# Minibinder variants against a bacterial stress protein

The target was a bacterial stress protein from Eubacteriales.

Target sequence: MESEAINMAISLTKGQKINLSKADGSQLTNILIGLGWKEVQASGGLFGMFKQKVDVDIDASVLMLDAGGKIPSPEEVIFFNHKDHATGCIHHCGDNLVGGKMGGMDDSEQIQVDLTKVPQGIERIVFVVNIYDCVKRKQHFGMVENAYIRIVDQGSQETIASYNLTEDYSGKTSMIVGEIYHKDGAWKFNAVGQPGYDPGLSEIVAKYR

Starting binder sequence: NEEARRDVEYVYGRFLEALVLYMIIPPSERREGIEDAFRNFLRYVDAIARRYGREPAEVLRRRMEEATREAQ

This is the structural model for those sequences.
Amino acid sequence: MESEAINMAISLTKGQKINLSKADGSQLTNILIGLGWKEVQASGGLFGMFKQKVDVDIDASVLMLDAGGKIPSPEEVIFFNHKDHATGCIHHCGDNLVGGKMGGMDDSEQIQVDLTKVPQGIERIVFVVNIYDCVKRKQHFGMVENAYIRIVDQGSQETIASYNLTEDYSGKTSMIVGEIYHKDGAWKFNAVGQPGYDPGLSEIVAKYR
Amino acid sequence: NEEARRDVEYVYGRFLEALVLYMIIPPSERREGIEDAFRNFLRYVDAIARRYGREPAEVLRRRMEEATREAQ
């Protein structure tokens, strides 16, 4: 039981929505999205006595959608090759491909969002994860544990909310983790937690074109 | 060098992933996106050169050039 969890941040459940507001009720503008996970050591079968390292390449990406739920241009896909939206509204803090995974922080991936710079006409900002080369490597999210997304007020450095992905994701290779969306003149967050079977980012993107 | 070969294959695979993504977005921006991906990946060609020397970096660059031509 996680009854002694930190009381300063909202613990979100799947499908829960919250306002992106500061303590005084004003709109958050500069947000850090932290995504984290830990790889599970593979063991099994007749050779379960061998400790096997599993290198699972999880990529975090951002899809920015118009009112029709479509990606307007390649500029609105933020990923390892396109880490900065032209307006400055999104910055992907990912590590260099050469030299391994992101390190040095609690989060595995961090994405900075400045809501004041989001282009007119963008209504949703969707955070997705997938496993690189998962078909060839025979990998899936059942090999990953302690997955989460957290929302941080970048000005105060306080975590506003977090969503821990606690379902069984065996066999799943992609996930819509959460989204920031515009409604009634304000930005809100939805803890989506919808898994999928997409083998790569391009298959995820194809669903929104 | 086996490590160099592995890193070259990894970077090349990620380059192909970027190309495929730009090929499924509307074609009015496809050519520029493909060219931008190539330009962005030159930093990884440079990283391979710094770590493993010129030869593996040239292998990577040549493969990227070939894939770019085939995508257009």
């Amino acid at each position: 039981m996680e009854s002694e969890a930190i009381n300063m941040a909202i613990s979100l459940t799947k499908g829960q929505k919250i306002n992106l507001s500061k303590a005084d009720g004003s709109q958050l503008t500069n947000i850090l999205i932290g995504l984290g996970w830990k790889e599970v050591q593979a063991s099994g079968g007749l050779f379960g006595m061998f400790k096997q390292k599993v290198d699972v390449d999880i990529d975090a990406s951002v899809l920015m959608l118009d009112a029709g739920g479509k990606i307007p241009s390649p500029e609105e896909v933020i990923f390892f090759n396109h880490k900065d939206h032209a307006t400055g509204c999104i910055h992907h803090c990912g590590d260099n491909l050469v030299g391994g995974k992101m390190g040095g922080m609690d989060d595995s991936e961090q994405i900075q969002v400045d809501l004041t710079k989001v282009p007119q006409g963008i209504e949703r900002i969707v955070f997705v994860v997938n496993i690189y080369d998962c078909v060839k490597r025979k990998q899936h999210f059942g090999m990953v544990e302690n997955a989460y997304i957290r929302i941080v007020d970048q000005g105060s450095q306080e975590t506003i909310a977090s969503y821990n992905l606690t379902e069984d994701y065996s066999g799943k290779t992609s996930m819509i983790v959460g989204e920031i969306y515009h409604k009634d003149g304000a930005w809100k967050f939805n803890a989506v937690g919808q898994p999928g079977y997409d083998p790569g980012l391009s298959e995820i993107v194809a669903k929104y074109r | 060098n086996e490590e160099a070969r592995r890193d070259v294959e990894y970077v090349y695979g990620r380059f192909l992933e970027a190309l495929v993504l730009y090929m499924i977005i509307p074609p009015s921006e496809r050519r520029e996106g493909i060219e931008d991906a190539f330009r962005n990946f030159l930093r990884y060609v440079d990283a391979i050169a710094r770590r493993y020397g010129r030869e593996p970096a040239e292998v990577l660059r040549r493969r990227m050039e070939e894939a770019t031509r085939e995508a257009q």

All structures and binding effects described here came from computation, and none was measured.

## 1. Glu17Arg

The predicted change in binding for Glu17Arg was a large decrease from the starting design, the initial reference. On binder helix 1, Glu17 had rested against target Phe80 and Tyr132, near the like-charged Asp59. Arginine might have been expected to relieve that repulsion, but the variant could not be placed reliably on the target, leaving the loss unexplained.

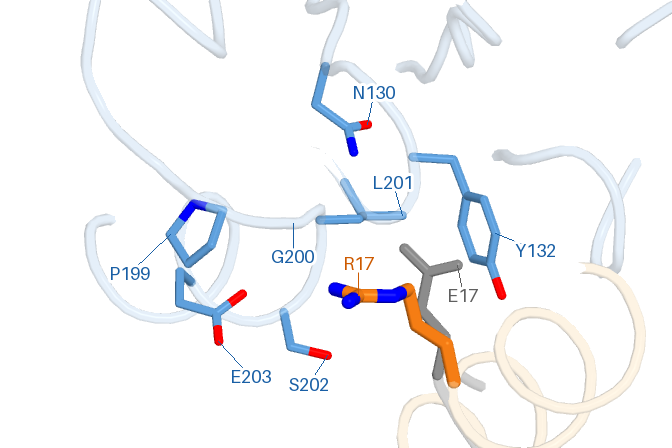
Glu17Arg, with the old side chain in gray, the new one in orange and target residues, including Asn130, Tyr132 and Leu201, in blue. Here and below, any dashes link polar atoms that lie close in one sampled model; only those that persist from model to model count as bonds in the text.

## 2. Arg14Met

Arg14Met left the design a much weaker predicted binder. Arg14, on helix 1, had formed a salt bridge with target Asp59 and lain against Phe80 and Tyr132. With the uncharged methionine, no dependable binding arrangement emerged, suggesting that the charge pair helped anchor the helix.

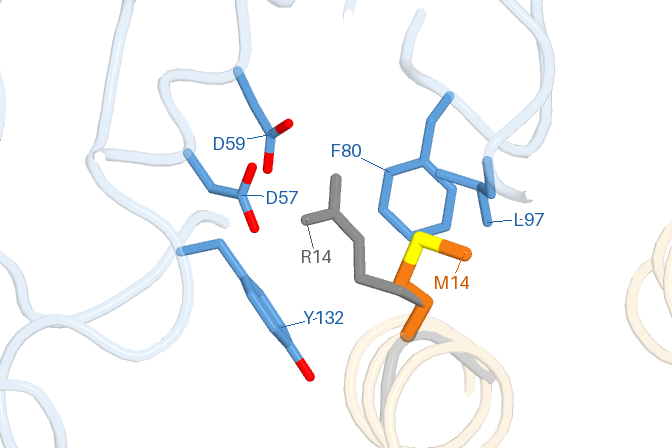
Arg14Met, overlaid on the reference pose, with target Asp57, Asp59, Phe80 and Tyr132.

## 3. Val11Ala

The Val11Ala variant, set against the reference, was predicted to bind about equally well. Neither side chain at this helix 1 position kept in contact with the target, which probably explained why trimming it mattered little. The mutation was not retained.

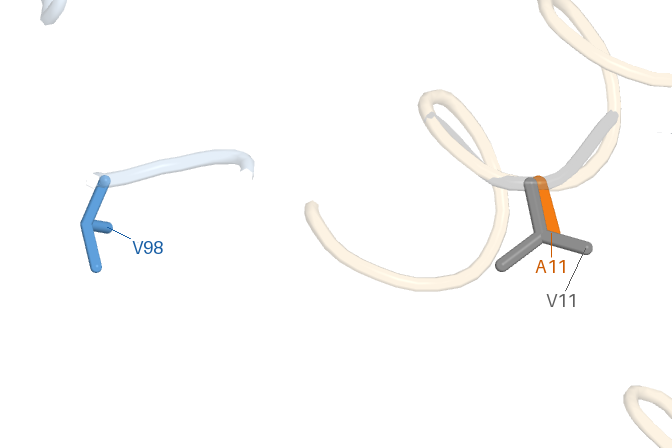
Val11Ala, shown with target Val98.

## 4. Leu21Glu

Given Leu21Glu, binding was expected to be greatly diminished. Leu21, on helix 1, had nestled against target Phe79 and Leu201, whereas the variant found no convincing position on the target. Burying a carboxylate between these nonpolar residues would likely strip away its water without supplying a polar partner.

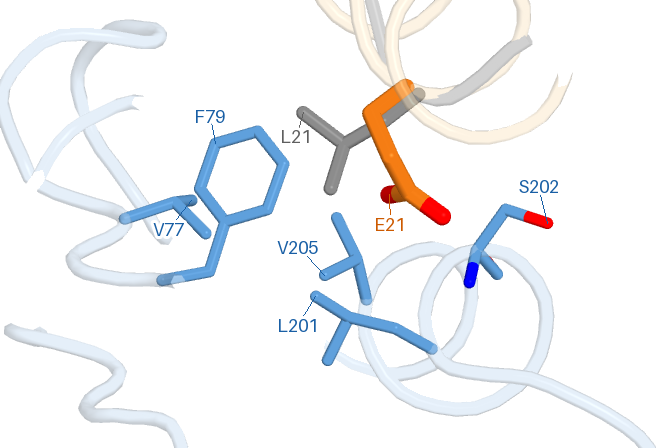
Leu21Glu, overlaid on the reference pose, with target Val77, Phe79, Leu201 and Val205.

## 5. Val20Arg

For Val20Arg, the computed change in binding was an increase, and the variant became the reference. Valine and arginine at this helix 1 position both only grazed target Ser202. Elsewhere, binder Ala18, Ile24 and Ile25 lost contact with target Phe79, Ser202 and Ser73, respectively.

These contacts did not explain the gain. Longer-range attraction to target Glu203 was conceivable, although no salt bridge appeared.

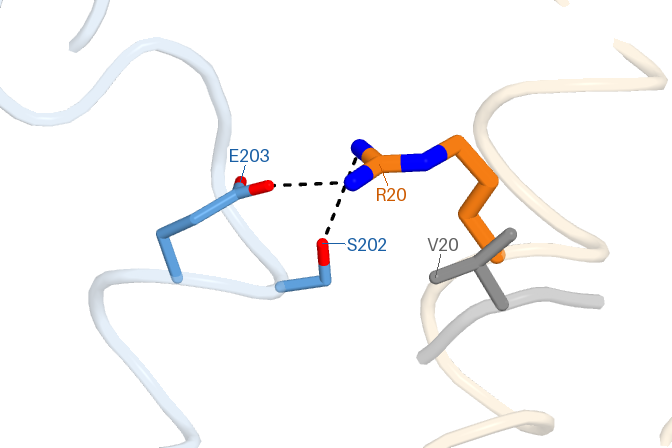
Val20Arg, shown with target Ser202 and Glu203.

## 6. Ile24Val

Ile24Val made the design a stronger predicted binder and was carried forward with Val20Arg. At the end of helix 1, isoleucine had touched target Val205, while valine met both Val205 and Ala206. Binder Ala18 and Tyr22 also gained contact with target Phe79, and Tyr22 formed a hydrogen bond to target Asn81. The smaller nonpolar side chain may have let the helix settle more snugly.

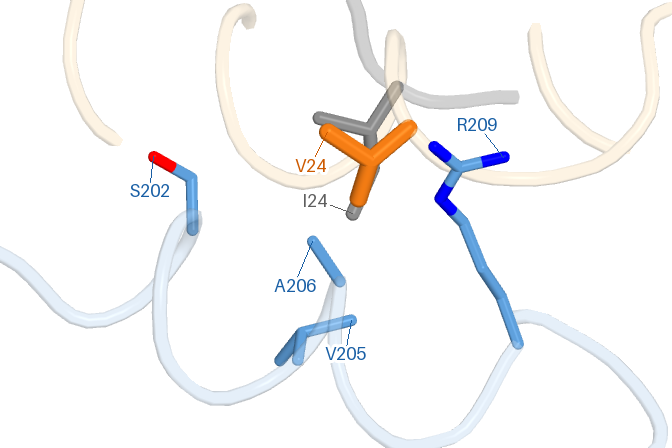
Ile24Val, shown with target Ser202, Val205, Ala206 and Arg209.

## 7. Arg14Met

The Arg14Met variant of the updated reference bound more weakly in the model. Here Arg14 had made salt bridges to target Asp57 and Asp59 and a backbone hydrogen bond to Tyr132. Methionine preserved the packing against target Phe80, Leu97 and Tyr132 but lost those polar links, while binder Tyr10 switched its hydrogen bond from target Asp57 to Asp59. Packing alone apparently could not replace the charge.

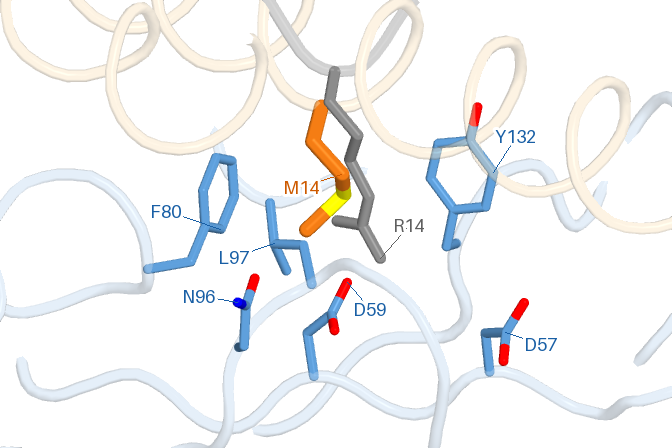
Arg14Met, shown with target Asp57, Asp59, Phe80, Leu97 and Tyr132.

## 8. Arg14Phe

With Arg14Phe, the model anticipated sharply reduced binding. The variant had no trustworthy placement on the target. An aromatic ring might suit target Phe80 and Tyr132, but it could not reproduce arginine's salt bridges to Asp57 and Asp59. As with methionine, the missing positive charge was a likely cause.

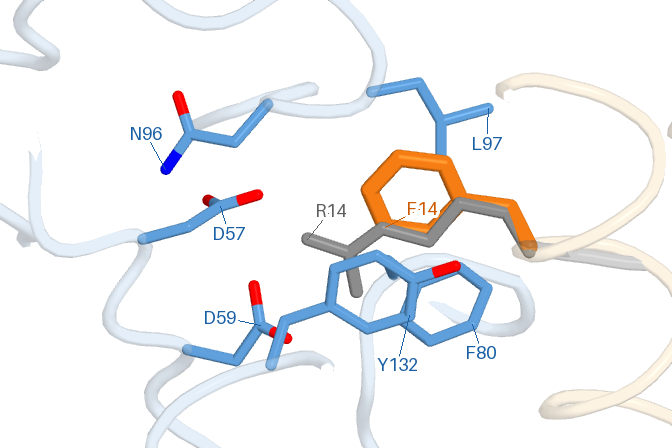
Arg14Phe, overlaid on the reference pose, with target Asp57, Asp59, Phe80 and Tyr132.

## 9. Val24Arg

The predicted effect of Val24Arg was a large decrease in binding. Arginine kept valine's contact with target Ala206, reached Ser202 and formed a salt bridge with Glu203, but gave up Val205. Binder Tyr22 also lost its hold on target Phe79 and Asn81. A compact nonpolar fit seemed to be worth more here than a new charge pair.

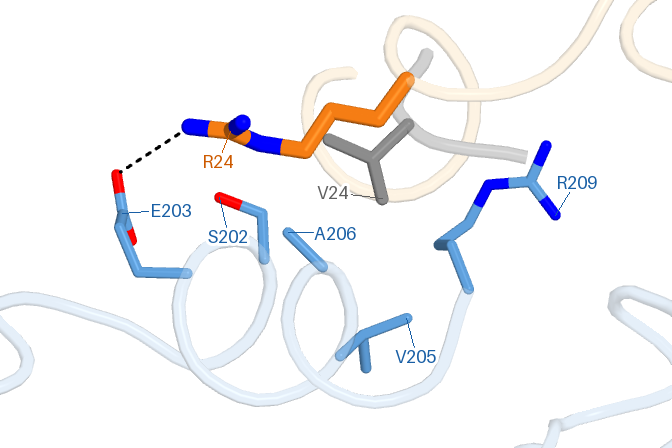
Val24Arg, shown with target Ser202, Glu203, Val205 and Ala206.

## 10. Tyr10Trp

Tyr10Trp left the design a weaker binder in the prediction. On helix 1, Tyr10 had hydrogen-bonded to target Asp57 and leaned against Leu97 and Tyr132. Tryptophan retained only the hydrogen bond, and binder Arg14 lost its salt bridge to target Asp57. The larger ring probably fitted this site less well and disturbed its neighbor.

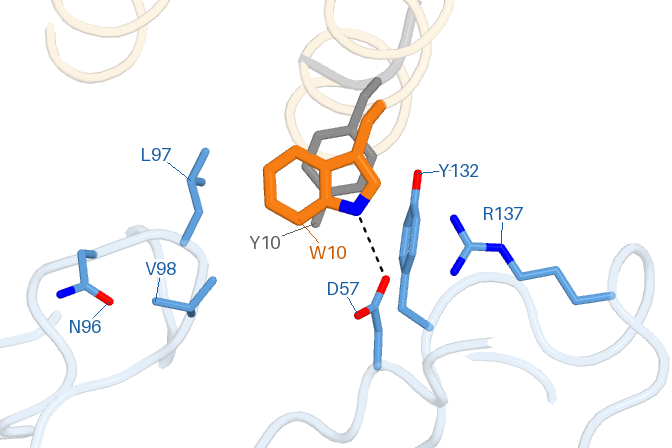
Tyr10Trp, shown with target Asp57, Leu97 and Tyr132.

## 11. Tyr22Arg

Compared with the reference, the Tyr22Arg variant was a far weaker predicted binder. Tyr22, on helix 1, had laid its ring against target Pro74 and Phe79 and hydrogen-bonded to Asn81. Arginine merely brushed target Pro74, Asn81 and His82, and binder Asn40 also lost a hydrogen bond to target Asn81. A flexible, charged chain appeared to be a poor substitute for the flat ring.

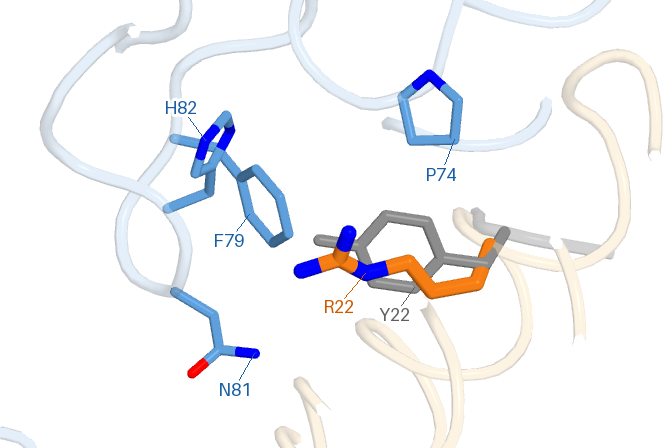
Tyr22Arg, shown with target Pro74, Phe79, Asn81 and His82.

## 12. Tyr22Leu

Given Tyr22Leu, binding was expected to fall steeply. Leucine kept none of tyrosine's contacts and made no lasting ones of its own. Binder Ala18 also lost target Phe79 and Phe80, and binder Val24 lost target Val205. Hydrophobic character alone seemed insufficient without tyrosine's reach, shape and hydroxyl group.

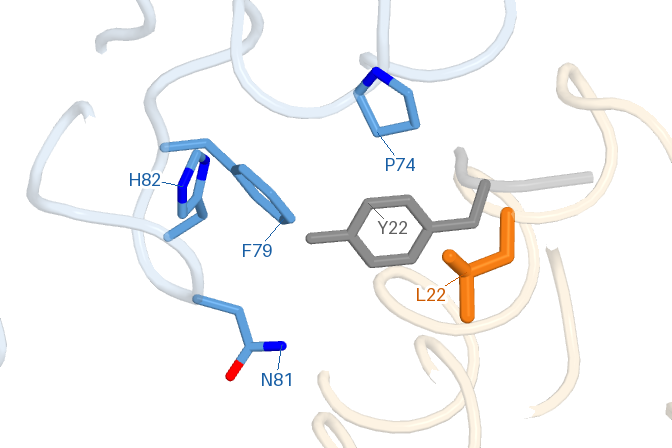
Tyr22Leu, shown with target Pro74, Phe79, Asn81 and His82.

## 13. Glu17Tyr

The modelled change in binding for Glu17Tyr was a decrease. Tyrosine removed the like-charge pairing with target Asp59, kept Phe80 and Tyr132, and added packing against Gly200 and Leu201. It also hydrogen-bonded to target Asn130 and the Leu201 backbone.

Farther along the helix, however, binder Tyr22 lost target Phe79 and Asn81, and binder Val24 lost target Val205. The local gains may have come at the expense of more valuable contacts.

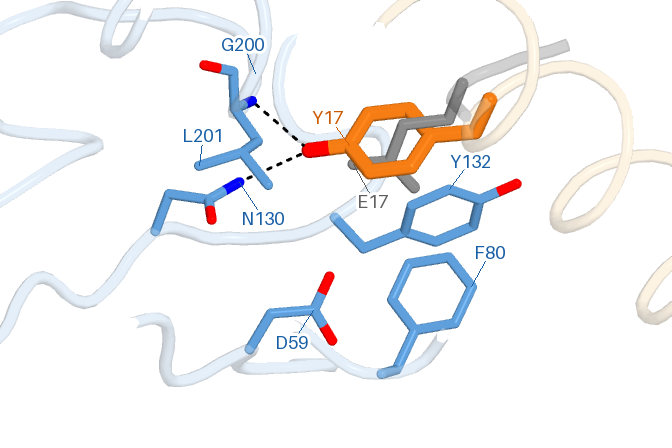
Glu17Tyr, shown with target Asp59, Phe80, Asn130, Tyr132 and Leu201.

## 14. Tyr22Asp

Tyr22Asp made the design a weaker predicted binder. The short aspartate held none of tyrosine's contacts with target Pro74, Phe79 and Asn81, and binder Ala18 and Leu21 lost some packing too, again suggesting a need for the ring. New contacts from binder Tyr44 and Ile48 to target Asn96 and Val98, respectively, may have made the loss milder than with arginine or leucine.

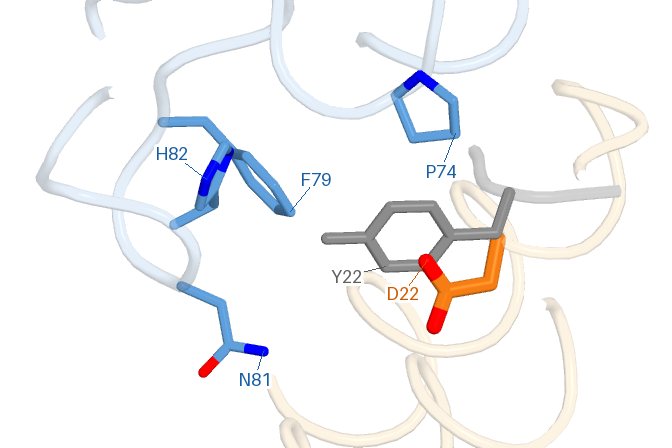
Tyr22Asp, shown with target Pro74, Phe79, Asn81 and His82.

## 15. Ile25Phe

The Ile25Phe variant was computed to bind far more strongly than the reference and replaced it. In the loop after helix 1, Ile25 had touched only target Pro74. Phenylalanine kept that contact and extended to Ile71, Ser73, Val205 and Arg209. Binder Val24 gained target Ser202, while binder Glu29 lost target Ser73. The broad ring probably filled a largely nonpolar recess that isoleucine had left open.

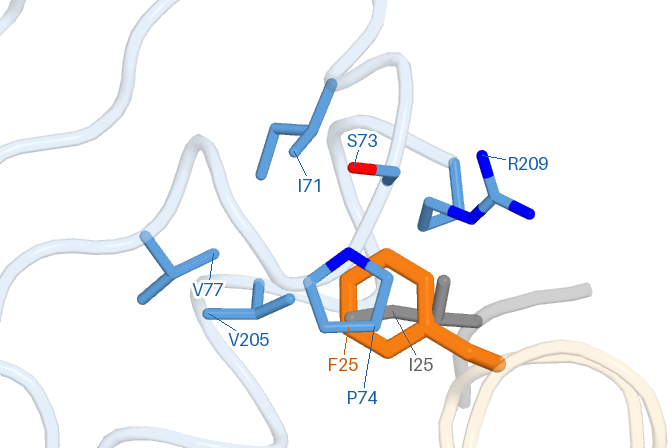
Ile25Phe, shown with target Ile71, Ser73, Pro74, Val205 and Arg209.

## 16. Ala37Thr

With Ala37Thr, binding was expected to be essentially unaltered, and the mutation was not kept. On helix 2, Ala37 had scarcely reached target Asn81, whereas threonine rested against it and formed a hydrogen bond. Binder Tyr22 lost its own bond to that residue, and binder Ala18 lost target Phe80, so gains and losses plausibly cancelled.

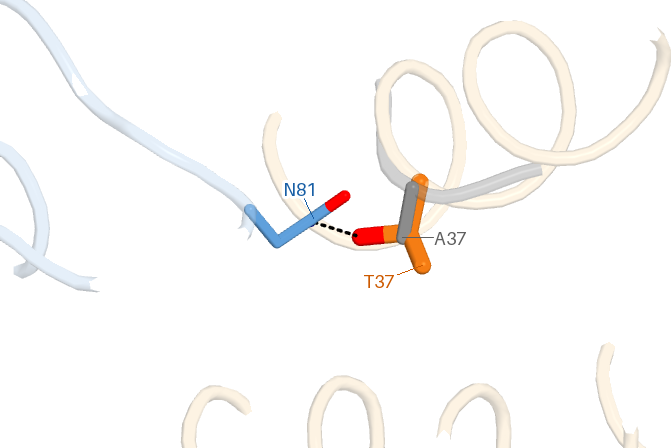
Ala37Thr, shown with target Asn81.

## Final design

The best design carried Val20Arg, Ile24Val and Ile25Phe and was predicted to bind far better than the starting design, with a confidently modelled interface.

Final binder sequence: NEEARRDVEYVYGRFLEALRLYMVFPPSERREGIEDAFRNFLRYVDAIARRYGREPAEVLRRRMEEATREAQ

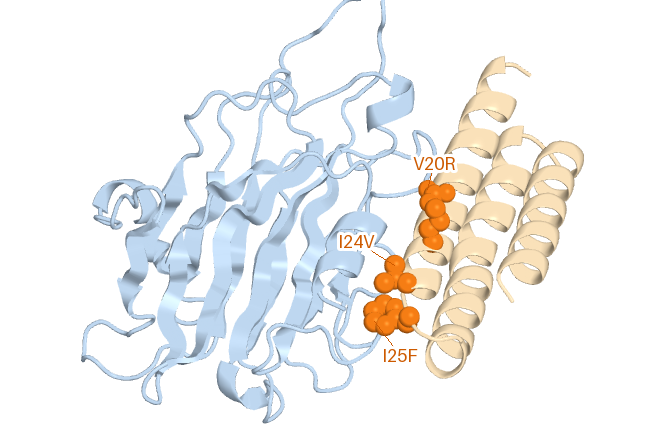
The whole final complex, with the target in pale blue, the binder in pale orange and the side chains that differ from the start as orange spheres.

## What this target wants from a binder

The predictions favored an interface carried by helix 1 and the following loop. At one end, binder Arg14 supplied a positive charge for target Asp59, with binder Tyr10 packed against target Tyr132. In the middle, nonpolar Leu21 covered target Phe79 and Leu201, while Tyr22 offered a ring to target Pro74 and Phe79 and a hydrogen bond to Asn81. At the other end, a small nonpolar residue at position 24 and an aromatic one at 25 suited the surface around target Val205. Binder Glu17 and Arg20 were also preferred, though their own contacts did not show why.

The predictions disfavored neutral replacements for Arg14, charges at binder positions 21, 22 and 24, leucine at 22, tryptophan at 10, and arginine or tyrosine at 17. New hydrogen bonds or salt bridges brought no predicted benefit when the contacts of binder Tyr22 suffered in exchange.